Q: An arginine on one of the target's helices offers a long, positively charged side chain beside a stretch of exposed strand. The target is a cytidine deaminase from Bacteroidota, and the binder is a 125-residue nanobody.

Target: MKKEQHFTFSYTCYPTEQDLPDEELALLQAASRARENAYAPYSDFLVGAAVELEDGTIVPGNNQENAASPSSLCAERVAVYHASALHPGKRIVRIAVCGGRRGETNLQPVSPCGACRQAILEYAQRQNSPIDLLFAGSGPAPAVKVRIADLLPFGFGSEDLLG

Starting binder: QVQLVESGGGSVQAGGSLRLSCAASGSFSSLQHMGWFRQAPGKEREGVAALEPSNGRTYYADSVKGRFTVSLDNAKNTVYLQMNSLKPEDTALYYCAAERVVGITDISAGWFHYWGQGTQVTVSA

Co-folded model of the target and the binder:
């Protein structure tokens, strides 16, 4: 007999990033600073990211475009892989992302793509603790806070590979 | 939260010396960069000196090289700015600043999140 099941989650919307708690605002501001140096000659769409580790250390990243697009890397993956390389034993507590076209205000929060959601999920599962994701646009803009696991139901995990 | 408190400012004749102190409280171990900035009336805030606590690397503005020394006392969570051979153009409000982000490569005020209240340095001719 078939059984229909449901998935439900909550997220928080902030009308402006200035409504965030100070620690989270600082992380989003670090992402915004990292965004300024993004390498995006093809799209002109600049994305910054910042990973906060359990000890308060912040590791930034920005998108790195490539003419061969499969060789491109999103800001979130640049930051997450770098954080894991620098401090492989430390848990990730939260990640901030922001983006928009060069020289423009973007009021729409830039959510991570599916590949970045899967990449971040690996670390949430490995450390067995949640990772909060903050994402925003560019300039004074609204922000969204959500758990990464809630953005990727049925994400691929170690149980799927190792059995 | 990190809180920064400066002290040691004052008035001195040209050629004199002062030592500024910045006591840090809170999550000191997360700080990747600490430094000193200054702002003269009518001018933009500029970087003076900075250090990276993890490796001891220091950075100085060209205008203060050879005269100023930044240092850190880990036991006291305090960063110092030793200012020698002071000139009237060194007159400014001096700020301590700190940041948790790895990989800052220059002394730009835009990179630093935590700021002290400032301490006045006045150098008379």
């Amino acid at each position: 007999m078939k059984k229909e099941q449901h998935f439900t989650f909550s997220y928080t919307c902030y009308p402006t990033e200035q409504d965030l708690p100070d620690e989270e605002l600082a992380l989003l501001q670090a992402a915004s600073r990292a965004r300024e140096n993004a390498y995006a000659p093809y799209s002109d769409f600049l994305v910054g990211a910042a990973v906060e580790l359990e000890d308060g250390t912040i590791v930034p990243g920005n998108n790195q475009e490539n003419a061969a697009s499969p060789s491109s890397l999103c800001a979130e993956r640049v930051a997450v892989y770098h954080a894991s390389a620098l401090h492989p034993g430390k848990r990730i507590v939260r990640i901030a992302v922001c983006g928009g076209r060069r020289g423009e205000t973007n009021l729409q929060p830039v959510s991570p793509c599916g590949a970045c959601r899967q990449a971040i999920l690996e670390y949430a599962q490995r450390q067995n603790s949640p990772i909060d994701l903050l994402f925003a646009g560019s300039g004074p803009a609204p922000a969204v806070k959500v758990r990464i696991a809630d953005l990727l139901p049925f994400g691929f995990g170690s149980e799927d590979l190792l059995g | 939260q990190v809180q920064l408190v400066e002290s040691g400012g004052g008035s001195v004749q040209a050629g004199g010396s002062l030592r500024l102190s910045c006591a840090a409280s809170g999550s000191f171990s997360s700080l990747q960069h600490m430094g000193w900035f200054r702002q003269a009336p009518g001018k933009e805030r500029e970087g003076v000196a900075a250090l990276e606590p993890s490796n001891g690397r220091t950075y100085y503005a060209d205008s203060v090289k050879g005269r100023f020394t930044v240092s850190l006392d880990n036991a006291k969570n305090t960063v110092y700015l030793q200012m020698n051979s002071l000139k009237p153009e060194d007159t400014a409000l001096y700020y301590c600043a700190a940041e948790r982000v790895v990989g800052i490569t220059d002394i730009s005020a835009g990179w630093f999140h935590y700021w002290g209240q400032g301490t006045q340095v006045t150098v008379s001719a």

How do they meet?

A: Mostly through the binder's CDR3, with residues numbered sequentially rather than by an antibody scheme. All structures and binding effects here are computed predictions, not laboratory measurements.

The binder's Trp111 lies against that arginine, the target's Arg33, and its His113 rests on the target's Ala26. Binder residues Arg100 and Val102 make backbone hydrogen bonds with the target's Ile58, while Val101 covers Ile58 and Pro60. Arg100 also forms salt bridges with the target's Glu23 and Glu52. This design is the first reference, and each change is made to the reference of the moment.

Q: What consequence does Ala109Pro/His113Leu, both in CDR3, have for binding?

A: Binding is predicted to weaken. Ala109 has no lasting target contact, whereas His113 touches the target's Ala26. The variant cannot be placed reliably, so the cost could come from proline constraining the loop, from losing histidine's polar ring, or both.

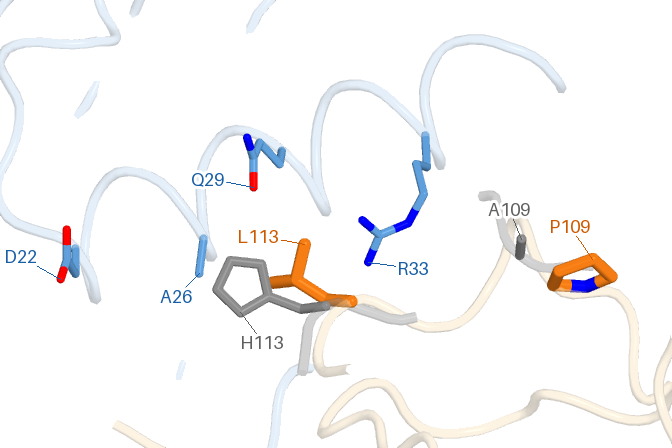
Ala109Pro/His113Leu near the target's Asp22, Ala26, Gln29 and Arg33, with old side chains gray, new ones orange and target residues blue. Here and below, any dashes link polar atoms that lie close in one sampled model; the description keeps to bonds found in a majority of the models.

Q: With Pro53Ile/His113Leu, is binding tightened or loosened?

A: Loosened, by the look of the prediction. Pro53, in CDR2, makes no regular contact with the target, and again no dependable complex emerges. The shared leucine is a suspect, but paired changes cannot establish that.

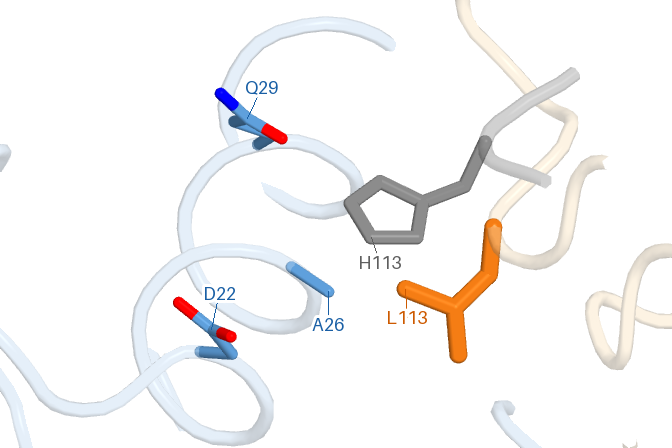
His113Leu with the target's Asp22, Ala26 and Gln29.

Q: Say what His113Leu alone does to the interaction.

A: It is predicted to loosen it. Histidine's contact with the target's Ala26 gives way to an uncertain binding position. Leucine would seem a reasonable neighbor for alanine, yet in this background the swap is harmful by itself.

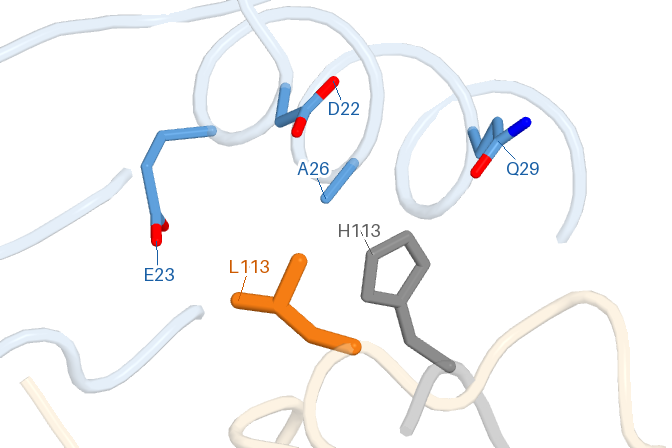
His113Leu beside the target's Asp22, Glu23, Ala26 and Gln29.

Q: How does Tyr114Asp stack up against the reference?

A: Behind it, in predicted binding. This CDR3 tyrosine only grazes the target's Glu23, and the variant has no well-defined placement. Aspartate removes an aromatic ring and brings negative charge near a glutamate, either of which could be costly.

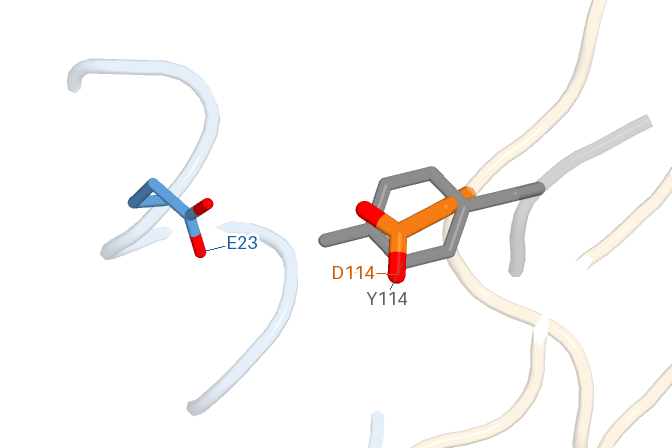
Tyr114Asp and the target's Glu23.

Q: In a word or two, what is the binding consequence of Val101Lys?

A: Steep decline, as modelled. Val101 sits against the target's Ile58 and Pro60, and with lysine the complex is no longer convincing. A compact, oily side chain probably suits that nonpolar patch much better than a long, charged one.

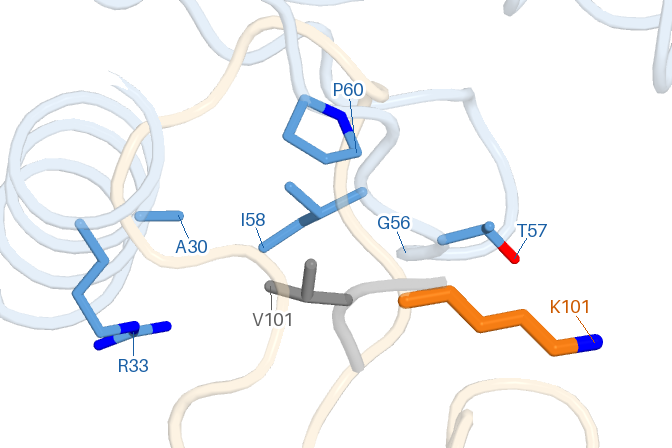
Val101Lys, overlaid on the reference's pose, with the target's Ala30, Arg33, Ile58 and Pro60.

Q: What does Glu99Thr, in CDR3, mean for binding?

A: Predicted binding becomes much stronger, and this design is the new reference. Neither glutamate nor threonine holds a steady target contact. The gains lie further along the binder's loop: Asp106 forms a salt bridge with the target's Arg33, Ser108 hydrogen-bonds to it, and Trp111 reaches the target's Ala34. The effect looks indirect, perhaps because removing the charge lets CDR3 settle into a better shape.

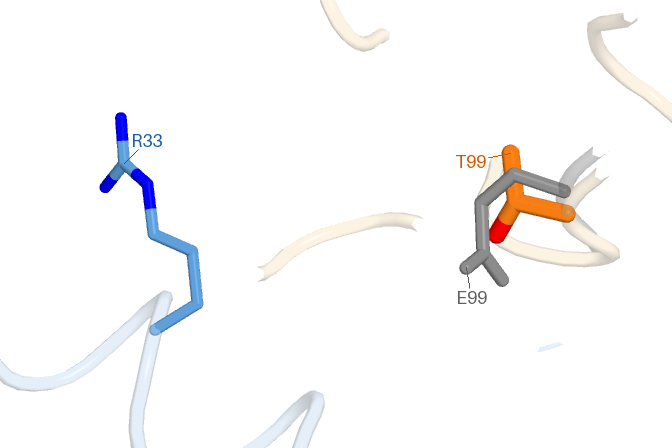
Glu99Thr with the target's Arg33.

Q: Does Thr99Asn/Gly103Glu tighten or loosen binding?

A: Seemingly neither, in the prediction, so the reference stays. Asn99 is as detached from the target as threonine. Glu103 brushes the target's Pro60 and His82, where glycine has no stable contact, and the binder's Thr105 gains a hydrogen bond to the target's Arg33. Both CDR3 changes may be tolerated, or their effects may cancel.

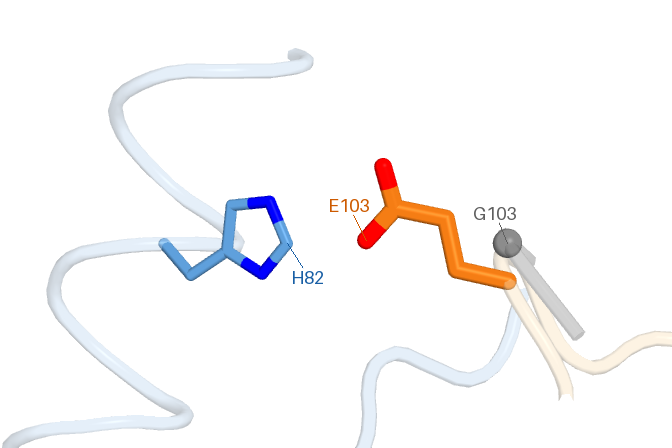
Gly103Glu and the target's His82.

Q: What does Thr99Asp do to the interaction?

A: It loosens the modelled interaction. Aspartate makes no steady target contact either, so contacts do not explain this. Both acidic residues at position 99 trail threonine, while the design with neutral asparagine keeps pace, which suggests that negative charge is unwelcome here.

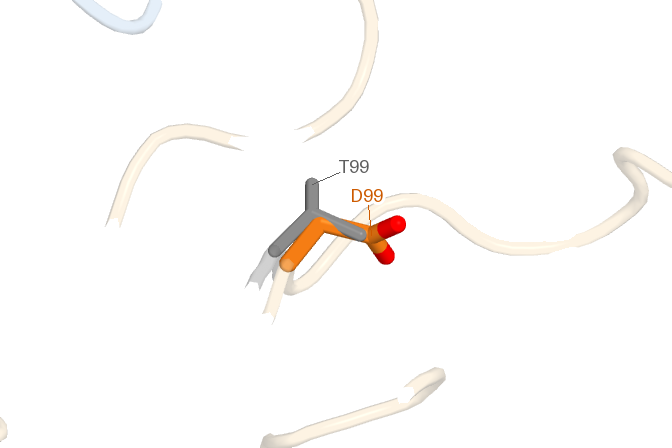
Thr99Asp, with no target residue close enough to be drawn.

Q: Where does Trp111Phe stand against the reference?

A: Far behind it, by prediction. Tryptophan spans the target's Arg33, Ala34 and Pro60; phenylalanine keeps the helix contacts but loses Pro60. The larger ring system seems necessary to bridge helix and strand, so being aromatic is apparently not enough.

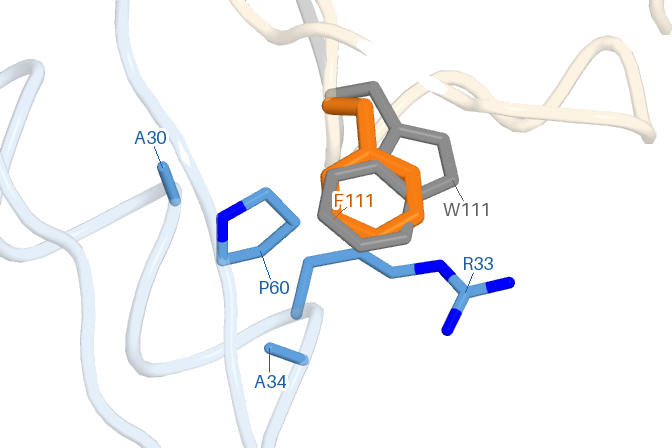
Trp111Phe among the target's Ala30, Arg33, Ala34 and Pro60.

Q: Briefly, what is the binding consequence of Val102Pro?

A: A large predicted decline. Val102 lies against the target's Val59 and pairs its backbone with Ile58, while the proline variant finds no reliable position. Proline has no amide hydrogen to donate and restricts the backbone, so it probably disrupts this pairing.

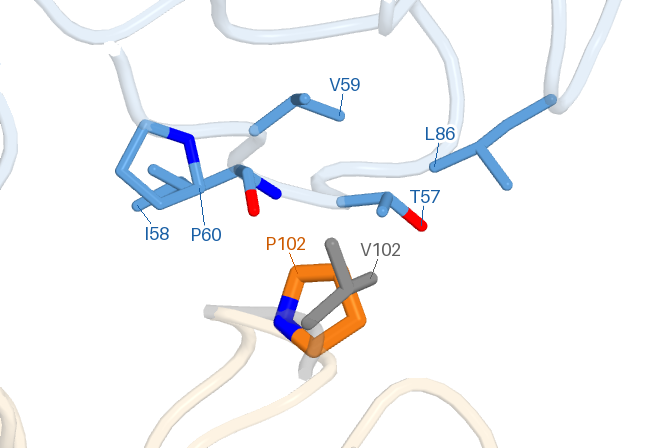
Val102Pro, overlaid on the reference's pose, with the target's Ile58, Val59, Pro60 and Leu86.

Q: What consequence does Arg100Lys/Val101Tyr have?

A: Binding is expected to become much weaker. In this reference, Arg100 forms a salt bridge with the target's Glu52, hydrogen-bonds to the Gly56 backbone and lies along Ile58, with Val101 alongside. The variant's placement is unresolved. Lysine keeps the charge but lacks arginine's broad hydrogen-bonding group, and tyrosine may be too bulky for valine's spot; their shares cannot be separated.

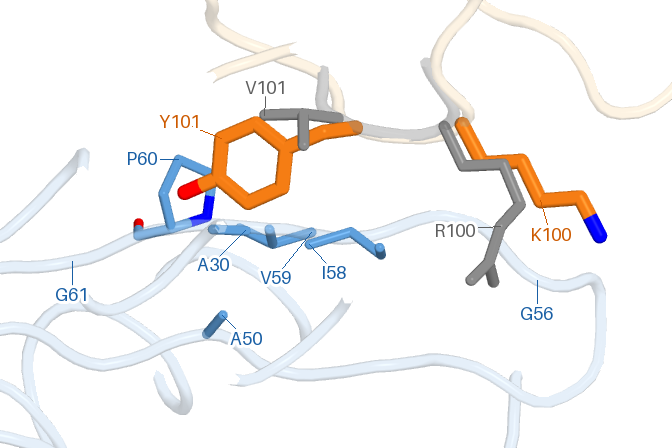
Arg100Lys/Val101Tyr, overlaid on the reference's pose, with the target's Gly56, Ile58, Val59 and Pro60.

Q: With Arg100Ile/Trp111Asp, is binding tighter or looser?

A: Far looser, the prediction suggests, and no trustworthy complex remains. Isoleucine cannot reproduce Arg100's salt bridge with the target's Glu52. Aspartate might attract the target's Arg33, but lacks tryptophan's surface for covering Ala34 and Pro60. Either loss could be serious.

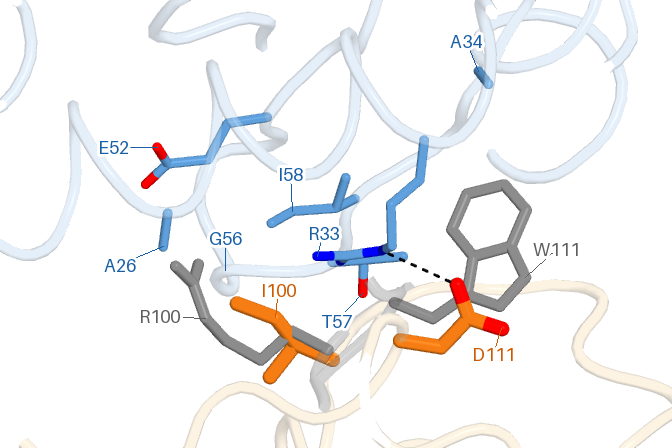
Arg100Ile/Trp111Asp with the target's Arg33, Ala34, Glu52, Gly56 and Ile58.

Q: Say what Gly110Arg/Tyr114Trp does to the interaction.

A: The computed interaction loosens. Gly110, in CDR3, only skims the target's Gln29, Ala30 and Arg33. Arginine there gains a hydrogen bond to the target's Ser32 and a salt bridge with Glu36, but presses against the like-charged Arg33. Trp114 loses tyrosine's faint touch on the target's Glu23.

Elsewhere, the binder's Thr105 hydrogen-bonds to the target's Asn37 and Trp111 meets Ala30, while Ser108 lets go of Arg33. Repulsion and that lost bond may outweigh the gains, though Trp114 could also contribute.

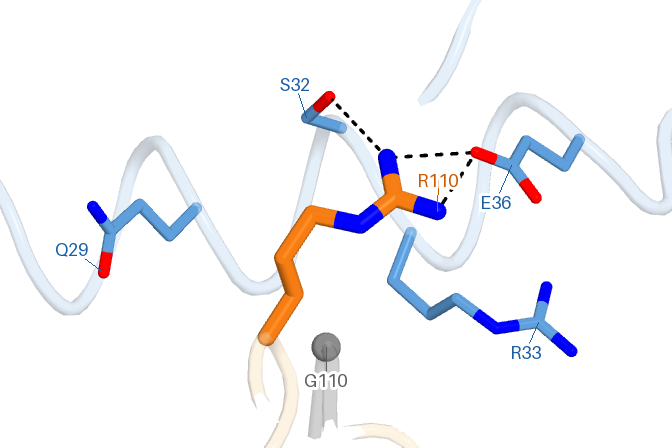
Gly110Arg with the target's Gln29, Ser32, Arg33 and Glu36.

Q: How does Gly110Trp compare with the reference?

A: It falls far behind in predicted binding. Tryptophan settles against the target's Arg33, Glu36 and Asn37, with a backbone hydrogen bond to Arg33, and the binder's Gln32 rests on the target's Thr57. However, the binder's Asp106 and Ser108 both lose their hold on Arg33. Both large residues tried at 110 cost the Ser108 bond, so glycine probably leaves room for the loop to close around that arginine.

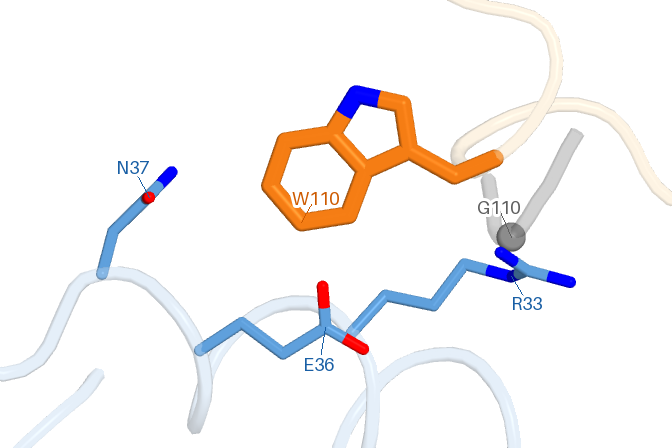
Gly110Trp against the target's Arg33, Glu36 and Asn37.

Q: What is the binding consequence of Ser30Thr?

A: None, or close to it, as modelled, and the reference stays. In this reference the CDR1 serine lightly touches the target's Asp55 and Gly56, and threonine just Asp55. So similar a side chain at the interface's edge seems to matter little.

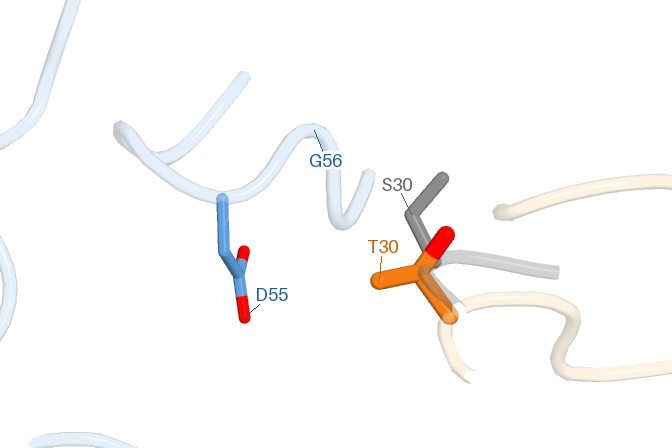
Ser30Thr beside the target's Asp55 and Gly56.

Q: What does Ile107Leu/His113Leu mean for binding?

A: Predicted binding becomes stronger, and this design becomes the reference, keeping Thr99. Position 107, in CDR3, has no lasting target contact with either residue. Leu113 keeps histidine's contact with the target's Ala26 and extends to Gln29, which may help. Yet His113Leu alone is harmful in the starting design. Thr99, Leu107 or both may alter how the loop presents it, and neither new change can take sole credit.

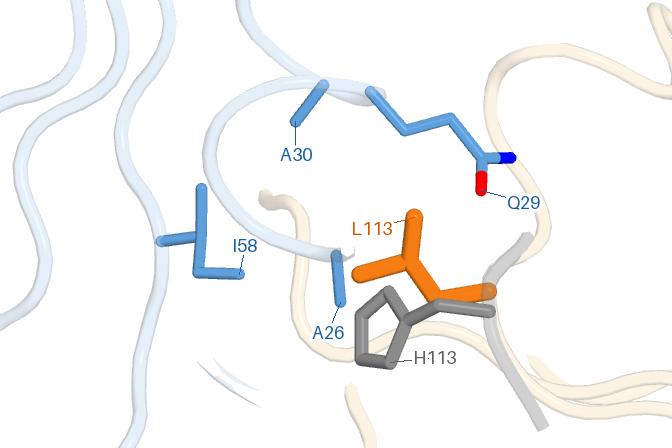
His113Leu with the target's Ala26, Gln29, Ala30 and Ile58.

Q: Does Arg100Asn/Leu113Phe tighten or loosen binding?

A: It loosens it, going by the prediction. Asn100 preserves the hydrogen bonds and packing with the target's Gly56 and Ile58, but not arginine's salt bridges with Glu23 and Glu52. Phe113 adds the target's Ala30 to leucine's contacts, while the binder's Tyr114 loses a hydrogen bond to the target's Glu23. The missing salt bridges are a plausible cause, although phenylalanine may share responsibility.

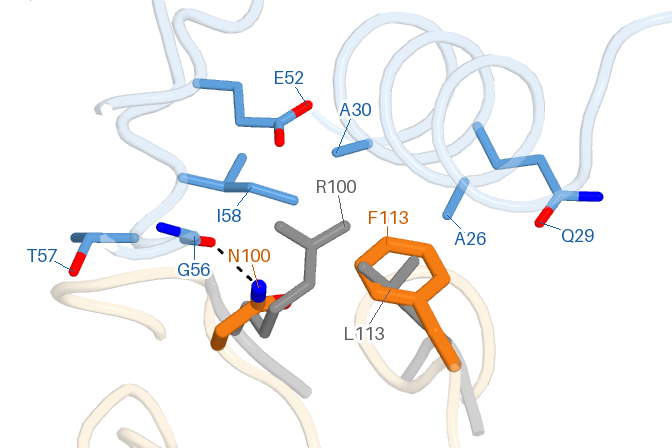
Arg100Asn/Leu113Phe with the target's Ala26, Gln29, Ala30, Glu52, Gly56 and Ile58.

Q: What does Arg100Ser/Leu113Glu do to the interaction?

A: It is predicted to loosen it greatly, leaving no credible bound arrangement. Serine is short and uncharged, a poor substitute for arginine at the target's Glu23 and Glu52. Glutamate replaces leucine's nonpolar contact on the target's Ala26 and Gln29 with a charge near an already acidic region. Both probably hurt, but neither is isolated.

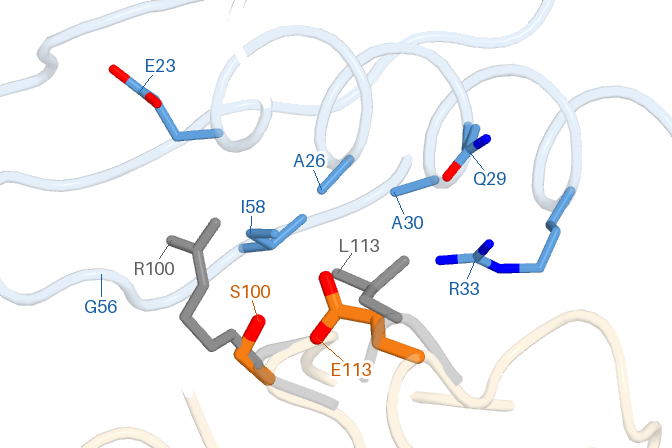
Arg100Ser/Leu113Glu with the target's Glu23, Ala26, Gln29, Gly56 and Ile58.

Q: Which design comes out best overall?

A: The one carrying Glu99Thr/Ile107Leu/His113Leu. Its predicted binding is far better than the start's, and its interface is modelled with confidence.

Final binder: QVQLVESGGGSVQAGGSLRLSCAASGSFSSLQHMGWFRQAPGKEREGVAALEPSNGRTYYADSVKGRFTVSLDNAKNTVYLQMNSLKPEDTALYYCAATRVVGITDLSAGWFLYWGQGTQVTVSA

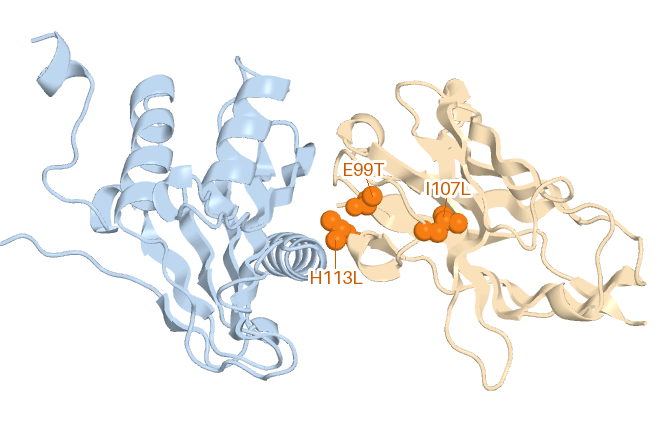
The whole final complex, with the target pale blue, the binder pale orange and the side chains that differ from the start as orange spheres.

Q: What does this target want from a binder?

A: The predictions favor a CDR3 that grips strand and helix together. On the strand side, that means arginine at binder position 100 for the target's Glu23 and Glu52, a compact nonpolar residue at 101 for Ile58 and Pro60, and a residue at 102 whose backbone can pair with Ile58.

On the helix side, they favor tryptophan at 111, reaching from the target's Arg33 to Pro60, with the binder's Asp106 and Ser108 holding that arginine. Glycine at 110 leaves room, and its backbone, like that of Phe112, hydrogen-bonds to the target's Gln29. Tyrosine suits 114, beside the target's Glu23. A neutral residue such as threonine suits 99, and leucine at 113 is favored only in the company of Thr99 and Leu107.

The predictions argue against acids at 99 or 114, lysine at 101, proline at 102, bulk at 110 and a smaller ring at 111, and every design that replaces Arg100 falls behind. Extra contacts appear to be a poor trade when they disturb the loop's hold on the target's Arg33.